# A minibinder for AP complex subunit sigma

Our target is AP complex subunit sigma from Neognathae.

Target sequence: MRFMLLFSRQGKLRLQKWYLATADKDKKKMVRELMQVVLARKPKMCSFLEWRDLKVVYKRYASLYFCCAIEGQDNELITLELIHRYVELLDKYFGSGLGQPEVNPKPP

Starting minibinder: DDDDIVLTLTSKVEDGNLIITIEDNDGNEVTVTVPIKDIKDVVVVKKKFEKYPDKELVIFIINDGGEYHAMAILRDKKKQ

Co-folded model of the target and the binder:
């Protein structure tokens, strides 16, 4: 995994996690560009896309987007499962305290 | 008119500990150390971020088959 972002539907970055040493200038450019690409996608589009030399796995939960940029050898489905676990933890420990989930069904 | 708070999280495993560093957009920093033997599946850690006394830092740690993943949010303290 190269990095993970948490940002709002309005394009407000809230968290970035960097797994590789990356210059701050490049971080800012990559974050801005990727958020723009993800936010432009229609709700029915799949949770996977290619961006630069990376694979991107993202999911919207209520007002938040979870977005992971991974390398070609990394597994997208495992990455999506990690995002699902984060969403479940947030829902469990904060519920309505994290902002309004628009869709928050319990997992089957 | 402050910018929204942006957290930058980094983590590493060193000497049997998961070391998590969380930095805001002004360079204020919090470090959390958790022994990996205490991370069975999921651990939630709450920490104060001195610059934001009305908020709390909540850190989620996931052990996925020996791989450790962490994320954090900064949220308003809960009212009773």
């Amino acid at each position: 995994m190269r990095f993970m972002l948490l940002f709002s539907r309005q394009g407000k970055l809230r968290l970035q996690k960097w797994y590789l040493a990356t210059a701050d200038k490049d971080k800012k450019k990559m974050v801005r560009e990727l958020m723009q690409v993800v936010l432009a996608r229609k709700p029915k589009m799949c949770s996977f896309l290619e961006w630069r030399d990376l694979k991107v796995v993202y999911k919207r939960y209520a007002s938040l987007y979870f977005c992971c940029a991974i390398e070609g050898q990394d597994n997208e489905l495992i990455t999506l499962e990690l995002i699902h676990r984060y969403v479940e933890l947030l829902d469990k420990y904060f519920g309505s305290g994290l902002g309004q989930p628009e869709v928050n069904p319990k997992p089957p | 008119d402050d910018d929204d708070i942006v957290l930058t999280l980094t983590s590493k495993v060193e000497d049997g500990n998961l070391i998590i560093t969380i930095e805001d957009n002004d360079g204020n920093e919090v470090t959390v150390t958790v022994p990996i033997k205490d991370i069975k599946d999921v651990v939630v850690v709450k920490k104060k971020f001195e610059k934001y006394p009305d908020k709390e830092l909540v850190i989620f740690i996931i052990n996925d088959g020996g791989e450790y993943h962490a994320m954090a949010i900064l949220r308003d303290k809960k009212k009773q």

Every structure and binding effect we discuss comes from computation, and none is an experimental observation.

## The Arg85 region and the binder's opening loop

We begin with V42N, in the binder's fourth strand, which is predicted to be beneficial. Valine rests against the target's helical Leu89; asparagine keeps that contact and adds a hydrogen bond to Arg85. Binder Asn63 and Asp64 also engage this arginine, while Asp4 loses its salt bridge to target Lys12. Polar partners for Arg85 plausibly explain the gain, and this variant becomes the incumbent, our best design so far.

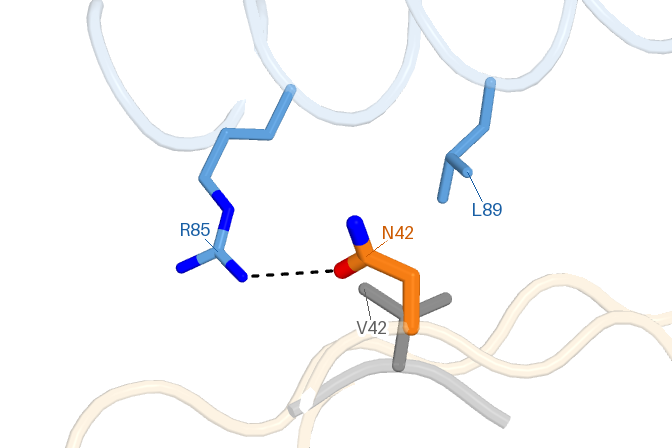
V42N beside target Arg85 and Leu89, with the old side chain gray, the new one orange and target residues blue. Here and below, any dashes link polar atoms that lie close in one sampled model; the text goes by what most predictions agree on, which may be fewer bonds.

Next comes I5L, in the opening loop, and the calculation disfavors it. Either side chain only grazes the target's Leu13 and Arg14. Binder Leu7 loses contact with target Leu15, but other contacts form, so the cause is unclear.

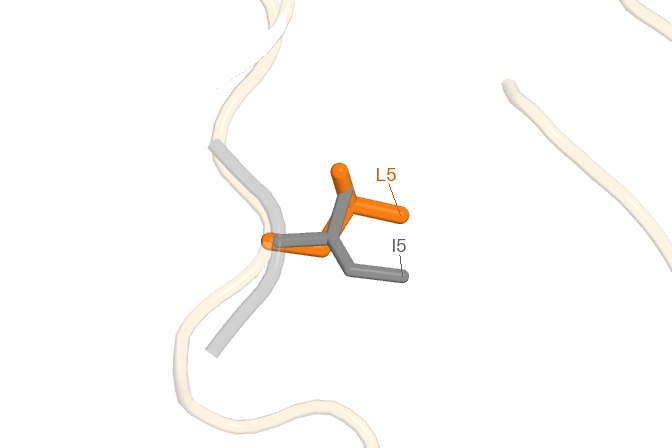
I5L, with no target residue near enough to be drawn.

What about N63D with D64N, in the fifth strand? We expect a weaker binder. Asn63's backbone hydrogen bond and Asp64's salt bridge to target Arg85 both disappear, as does Asn42's bond to it. Net charge is unchanged, which suggests that the placement of the acid matters.

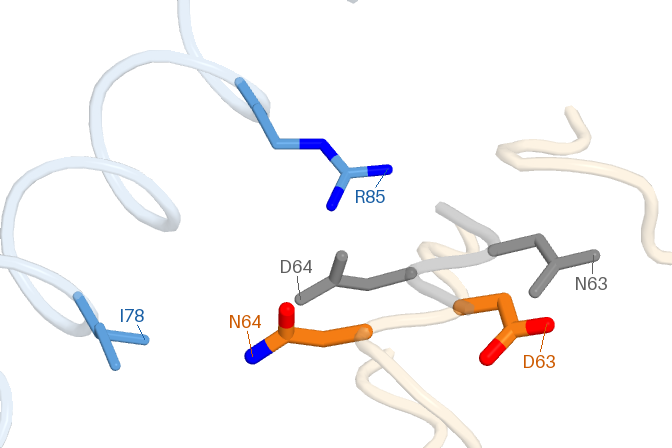
N63D and D64N near target Ile78 and Arg85.

## The fifth and sixth strands and their surroundings

H69D with D76Y, both in the sixth strand, is favored by the calculation. Histidine lies against the target's Leu82, whereas aspartate forms a salt bridge with Lys17 and hydrogen bonds with Tyr19 and Tyr86, natural partners for a carboxylate. Position 76 has no lasting target contact before or after. We cannot divide the credit, and both replacements enter the incumbent.

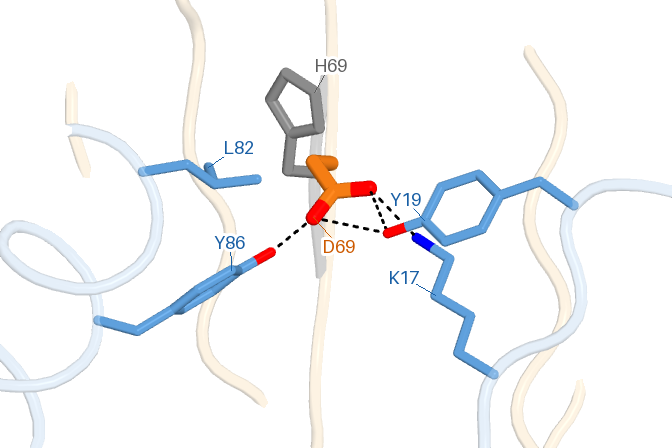
H69D among target Lys17, Tyr19, Leu82 and Tyr86.

The pair L9G and F60N is predicted to be severely deleterious. In the incumbent, Leu9 pairs its backbone with target Gln16 and leans on Lys17, while Phe60 covers the helical Tyr86, Leu89, Leu90 and Tyr93. The variant cannot be placed reliably on the target. Glycine may loosen the first strand, and asparagine is a poor match for an oily patch; either could be responsible.

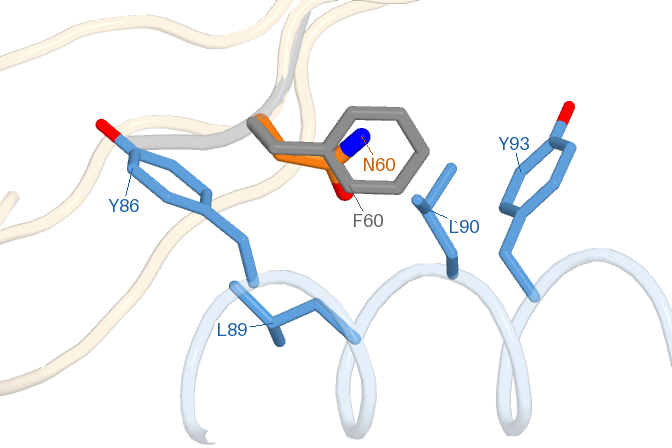
F60N, with the variant overlaid on the earlier design's pose, beside target Tyr86, Leu89, Leu90 and Tyr93.

For D69K with R75Q, the prediction is neutral. Lysine abandons the aspartate's polar network and settles against target Leu82. Glutamine keeps Arg75's contact with target Phe94 but drops its hydrogen bond to Tyr93. So the Asp69 network, attractive as it looks, appears dispensable, at least in this pairing. The incumbent stays.

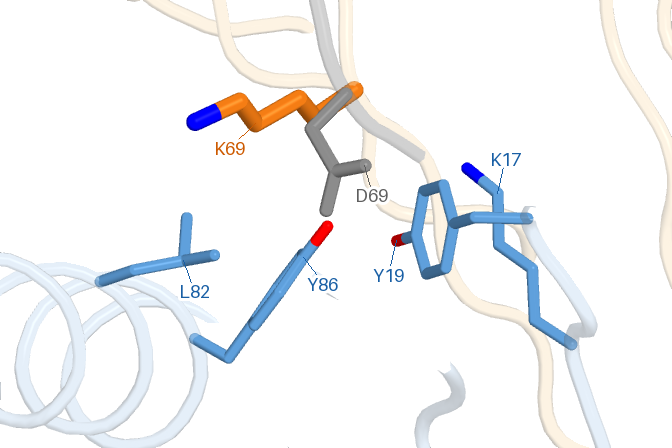
D69K with target Lys17, Tyr19, Leu82 and Tyr86.

Combining E56Q and M71Q gives what we expect to be a weaker binder. Position 56 only brushes target Tyr93 either way. Met71 touches the target's Phe66 and Tyr86; glutamine trades Phe66 for Met4, and binder Ala70 loses its backbone bond to Lys17. An amide in this hydrophobic pocket is the likelier culprit, though it is not tested alone.

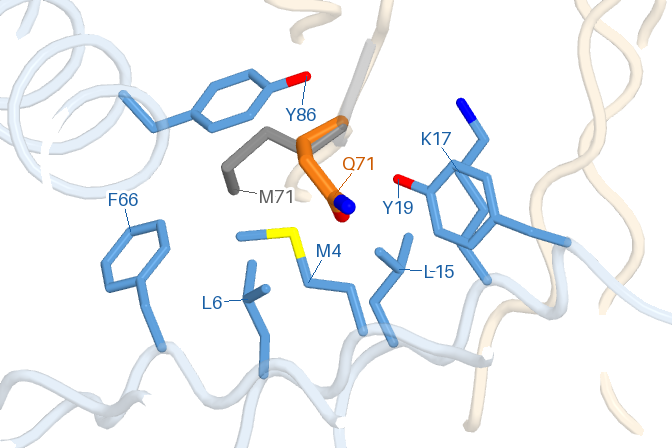
M71Q amid target Met4, Leu6, Leu15, Lys17, Tyr19, Phe66 and Tyr86.

D2Y with F60M leaves predicted binding essentially unchanged. The loop's Asp2 has no stable partner, and tyrosine merely skims target Asn104. Met60 gives up Tyr93 but still covers the target's Tyr86, Leu89 and Leu90. I take this to mean that hydrophobic bulk can serve here without a ring.

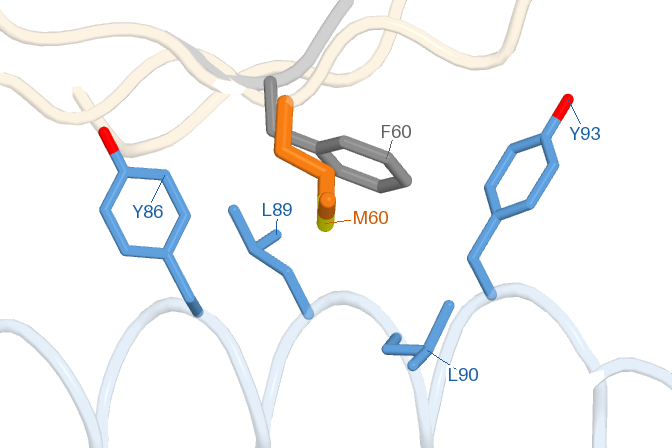
F60M against target Tyr86, Leu89, Leu90 and Tyr93.

The calculation is also indifferent to S11D with I73V. On the first strand, serine's hydrogen bond to target Lys17 becomes a salt bridge, and at 73 the smaller valine still reaches target Phe94. Each replacement keeps its partner, which may be why little changes.

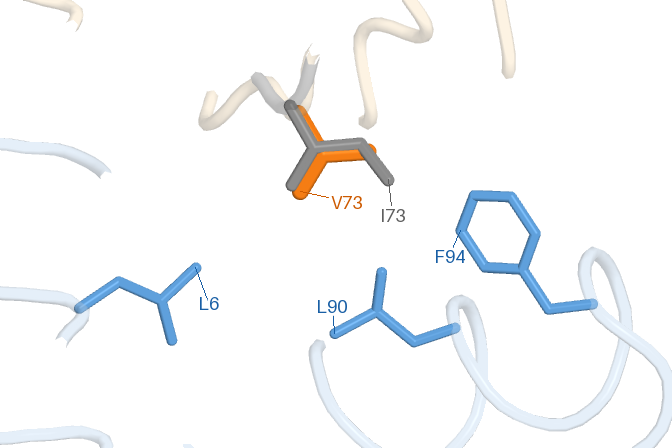
I73V near target Leu6, Leu90 and Phe94.

## The two flanks: strand edge and Phe94

Now take D1E with L9I, a variant predicted to be deleterious. Asp1 touches target Arg14, and glutamate loses that hold. Ile9 keeps leucine's contacts, adding target Leu15 and a backbone bond to Trp18. The lost terminal contact or the branched side chain's fit might be costly, but the contacts do not settle it.

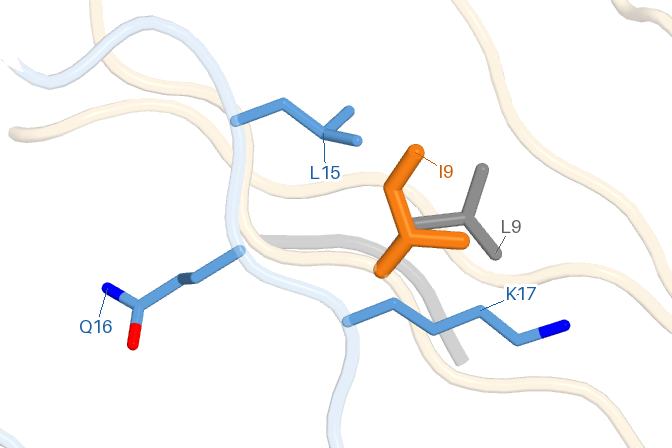
L9I alongside target Leu15, Gln16 and Lys17.

D64Y together with I73W is disfavored by the calculation. Tyrosine exchanges the salt bridge to target Arg85 for contact with Leu82. Tryptophan extends beyond the target's Phe94 to its Leu6, Leu64, Leu90 and Asn104, while binder Ile62 lets go of Leu89. Losing the charge pair, or crowding from the large ring, may outweigh the added surface.

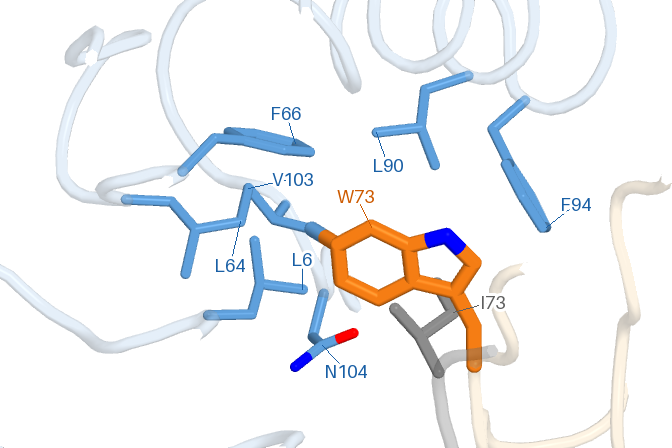
I73W among target Leu6, Leu64, Phe66, Leu90, Phe94, Val103 and Asn104.

A70V, on its own, is predicted to be neutral. Both residues bond to target Lys17 and Tyr86 through the backbone, which presumably leaves some freedom in the side chain.

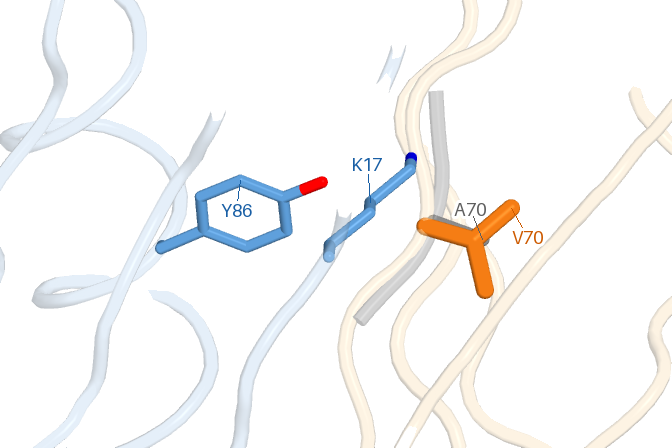
A70V beside target Lys17 and Tyr86.

## The Leu13 loop and neighboring pocket

With V6F and E56M, we expect neither a stronger nor a weaker binder. In the opening loop, Val6 touches target Leu13, and phenylalanine adds Arg14. Position 56 loses its faint contact with target Tyr93. Both sites seem peripheral.

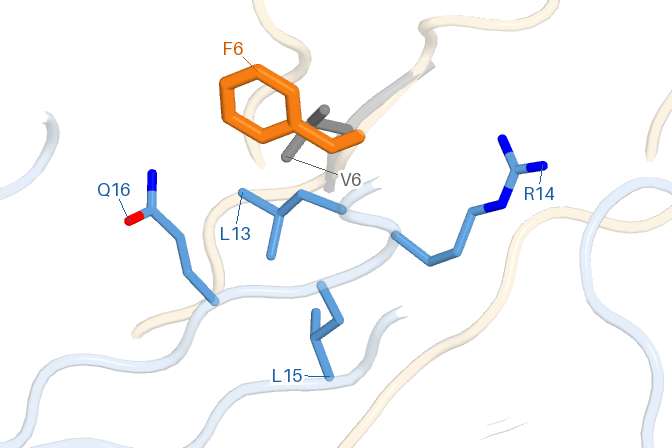
V6F next to target Leu13, Arg14, Leu15 and Gln16.

Going smaller with V6S makes no appreciable difference to the calculation. Serine gives up valine's contact with target Leu13 for glancing approaches to Leu13, Arg14 and Gln16, so that hydrophobic contact probably contributes little.

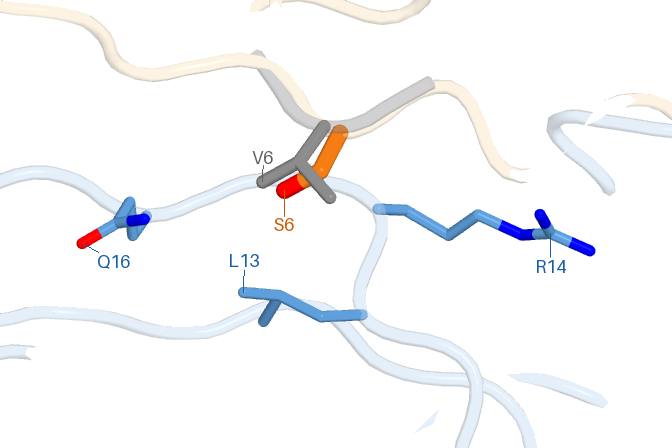
V6S near target Leu13, Arg14 and Gln16.

V6L with L7I is likewise predicted to be neutral. The new leucine spreads from target Leu13 through Gln16. Isoleucine preserves position 7's backbone bonds to Arg14 and Gln16 and adds contact with Leu15. The strand pairing survives, and the extra contact brings no evident reward.

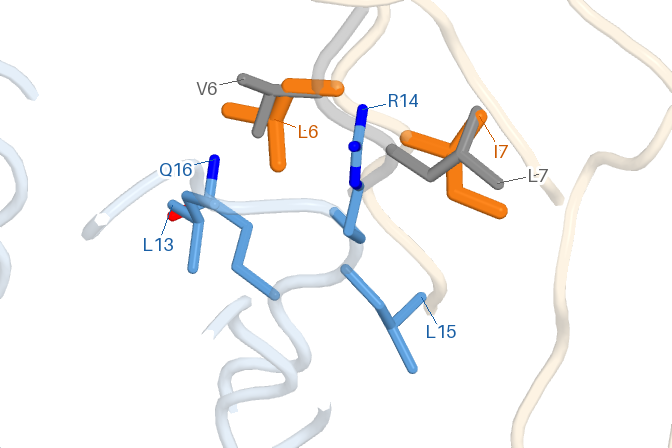
V6L and L7I along target Leu13, Arg14, Leu15 and Gln16.

M71I with R75I is expected to give a stronger binder. Ile71 keeps methionine's contacts with target Phe66 and Tyr86 and also reaches Met4, Leu6 and Leu15. Ile75 stays against target Phe94 but lacks arginine's hydrogen bond to Tyr93. A branched, strand-friendly side chain may fill the pocket at 71 better, although neither replacement is isolated. Both are kept.

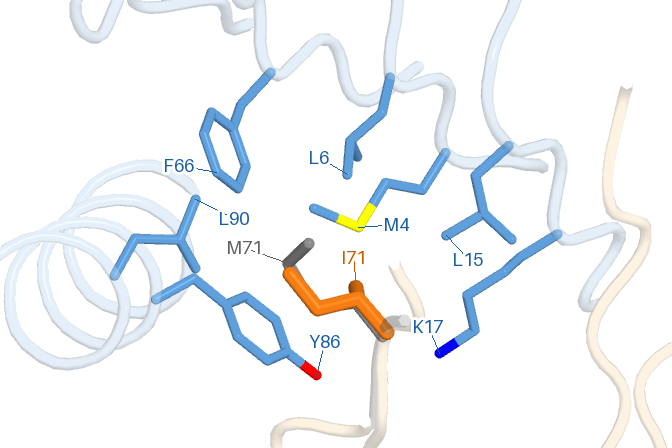
M71I surrounded by target Met4, Leu6, Leu15, Lys17, Phe66, Tyr86 and Leu90.

## The whole interface

That variant is our best overall, carrying V42N, H69D, D76Y, M71I and R75I. The calculation strongly favors it over the start and models its interface with confidence. Here binder Tyr76 does find partners, in the target's Pro105, Lys106 and Pro107.

Final minibinder: DDDDIVLTLTSKVEDGNLIITIEDNDGNEVTVTVPIKDIKDNVVVKKKFEKYPDKELVIFIINDGGEYDAIAILIYKKKQ

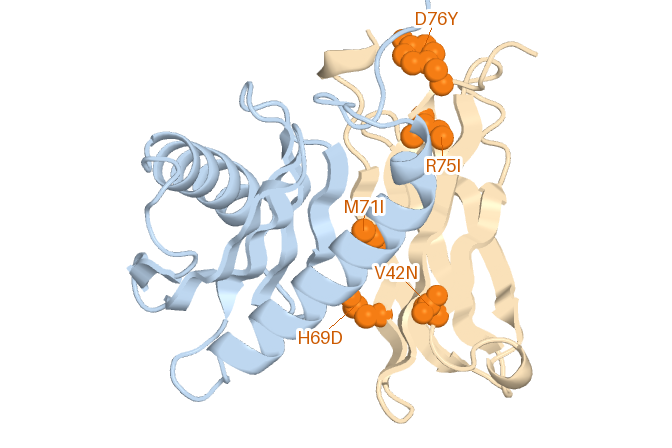
The final complex, target pale blue and binder pale orange, with side chains that differ from the start as orange spheres.

So what does this target want? The predictions favor a binder whose positions 7 and 9 pair their backbones with the strand at target Arg14 to Gln16, with leucine retained at 9. They favor hydrophobic side chains across the middle: phenylalanine or methionine at 60 and isoleucine at 62 over the helix, isoleucine at 71 in the pocket, and modest aliphatic residues at 73 and 75 against Phe94.

Around target Arg85, they favor the polar set of Asn42, Asn63 and Asp64. Aspartate at 69 suits the target's Lys17 and nearby tyrosines but seems replaceable, and position 6 accepts varied side chains.

Avoid leucine at 5 and, more tentatively because these changes come in pairs, amides at 60 or 71, glycine or isoleucine at 9, tryptophan at 73, and removing the acid at 64. In these predictions, more contact alone does not make a better binder.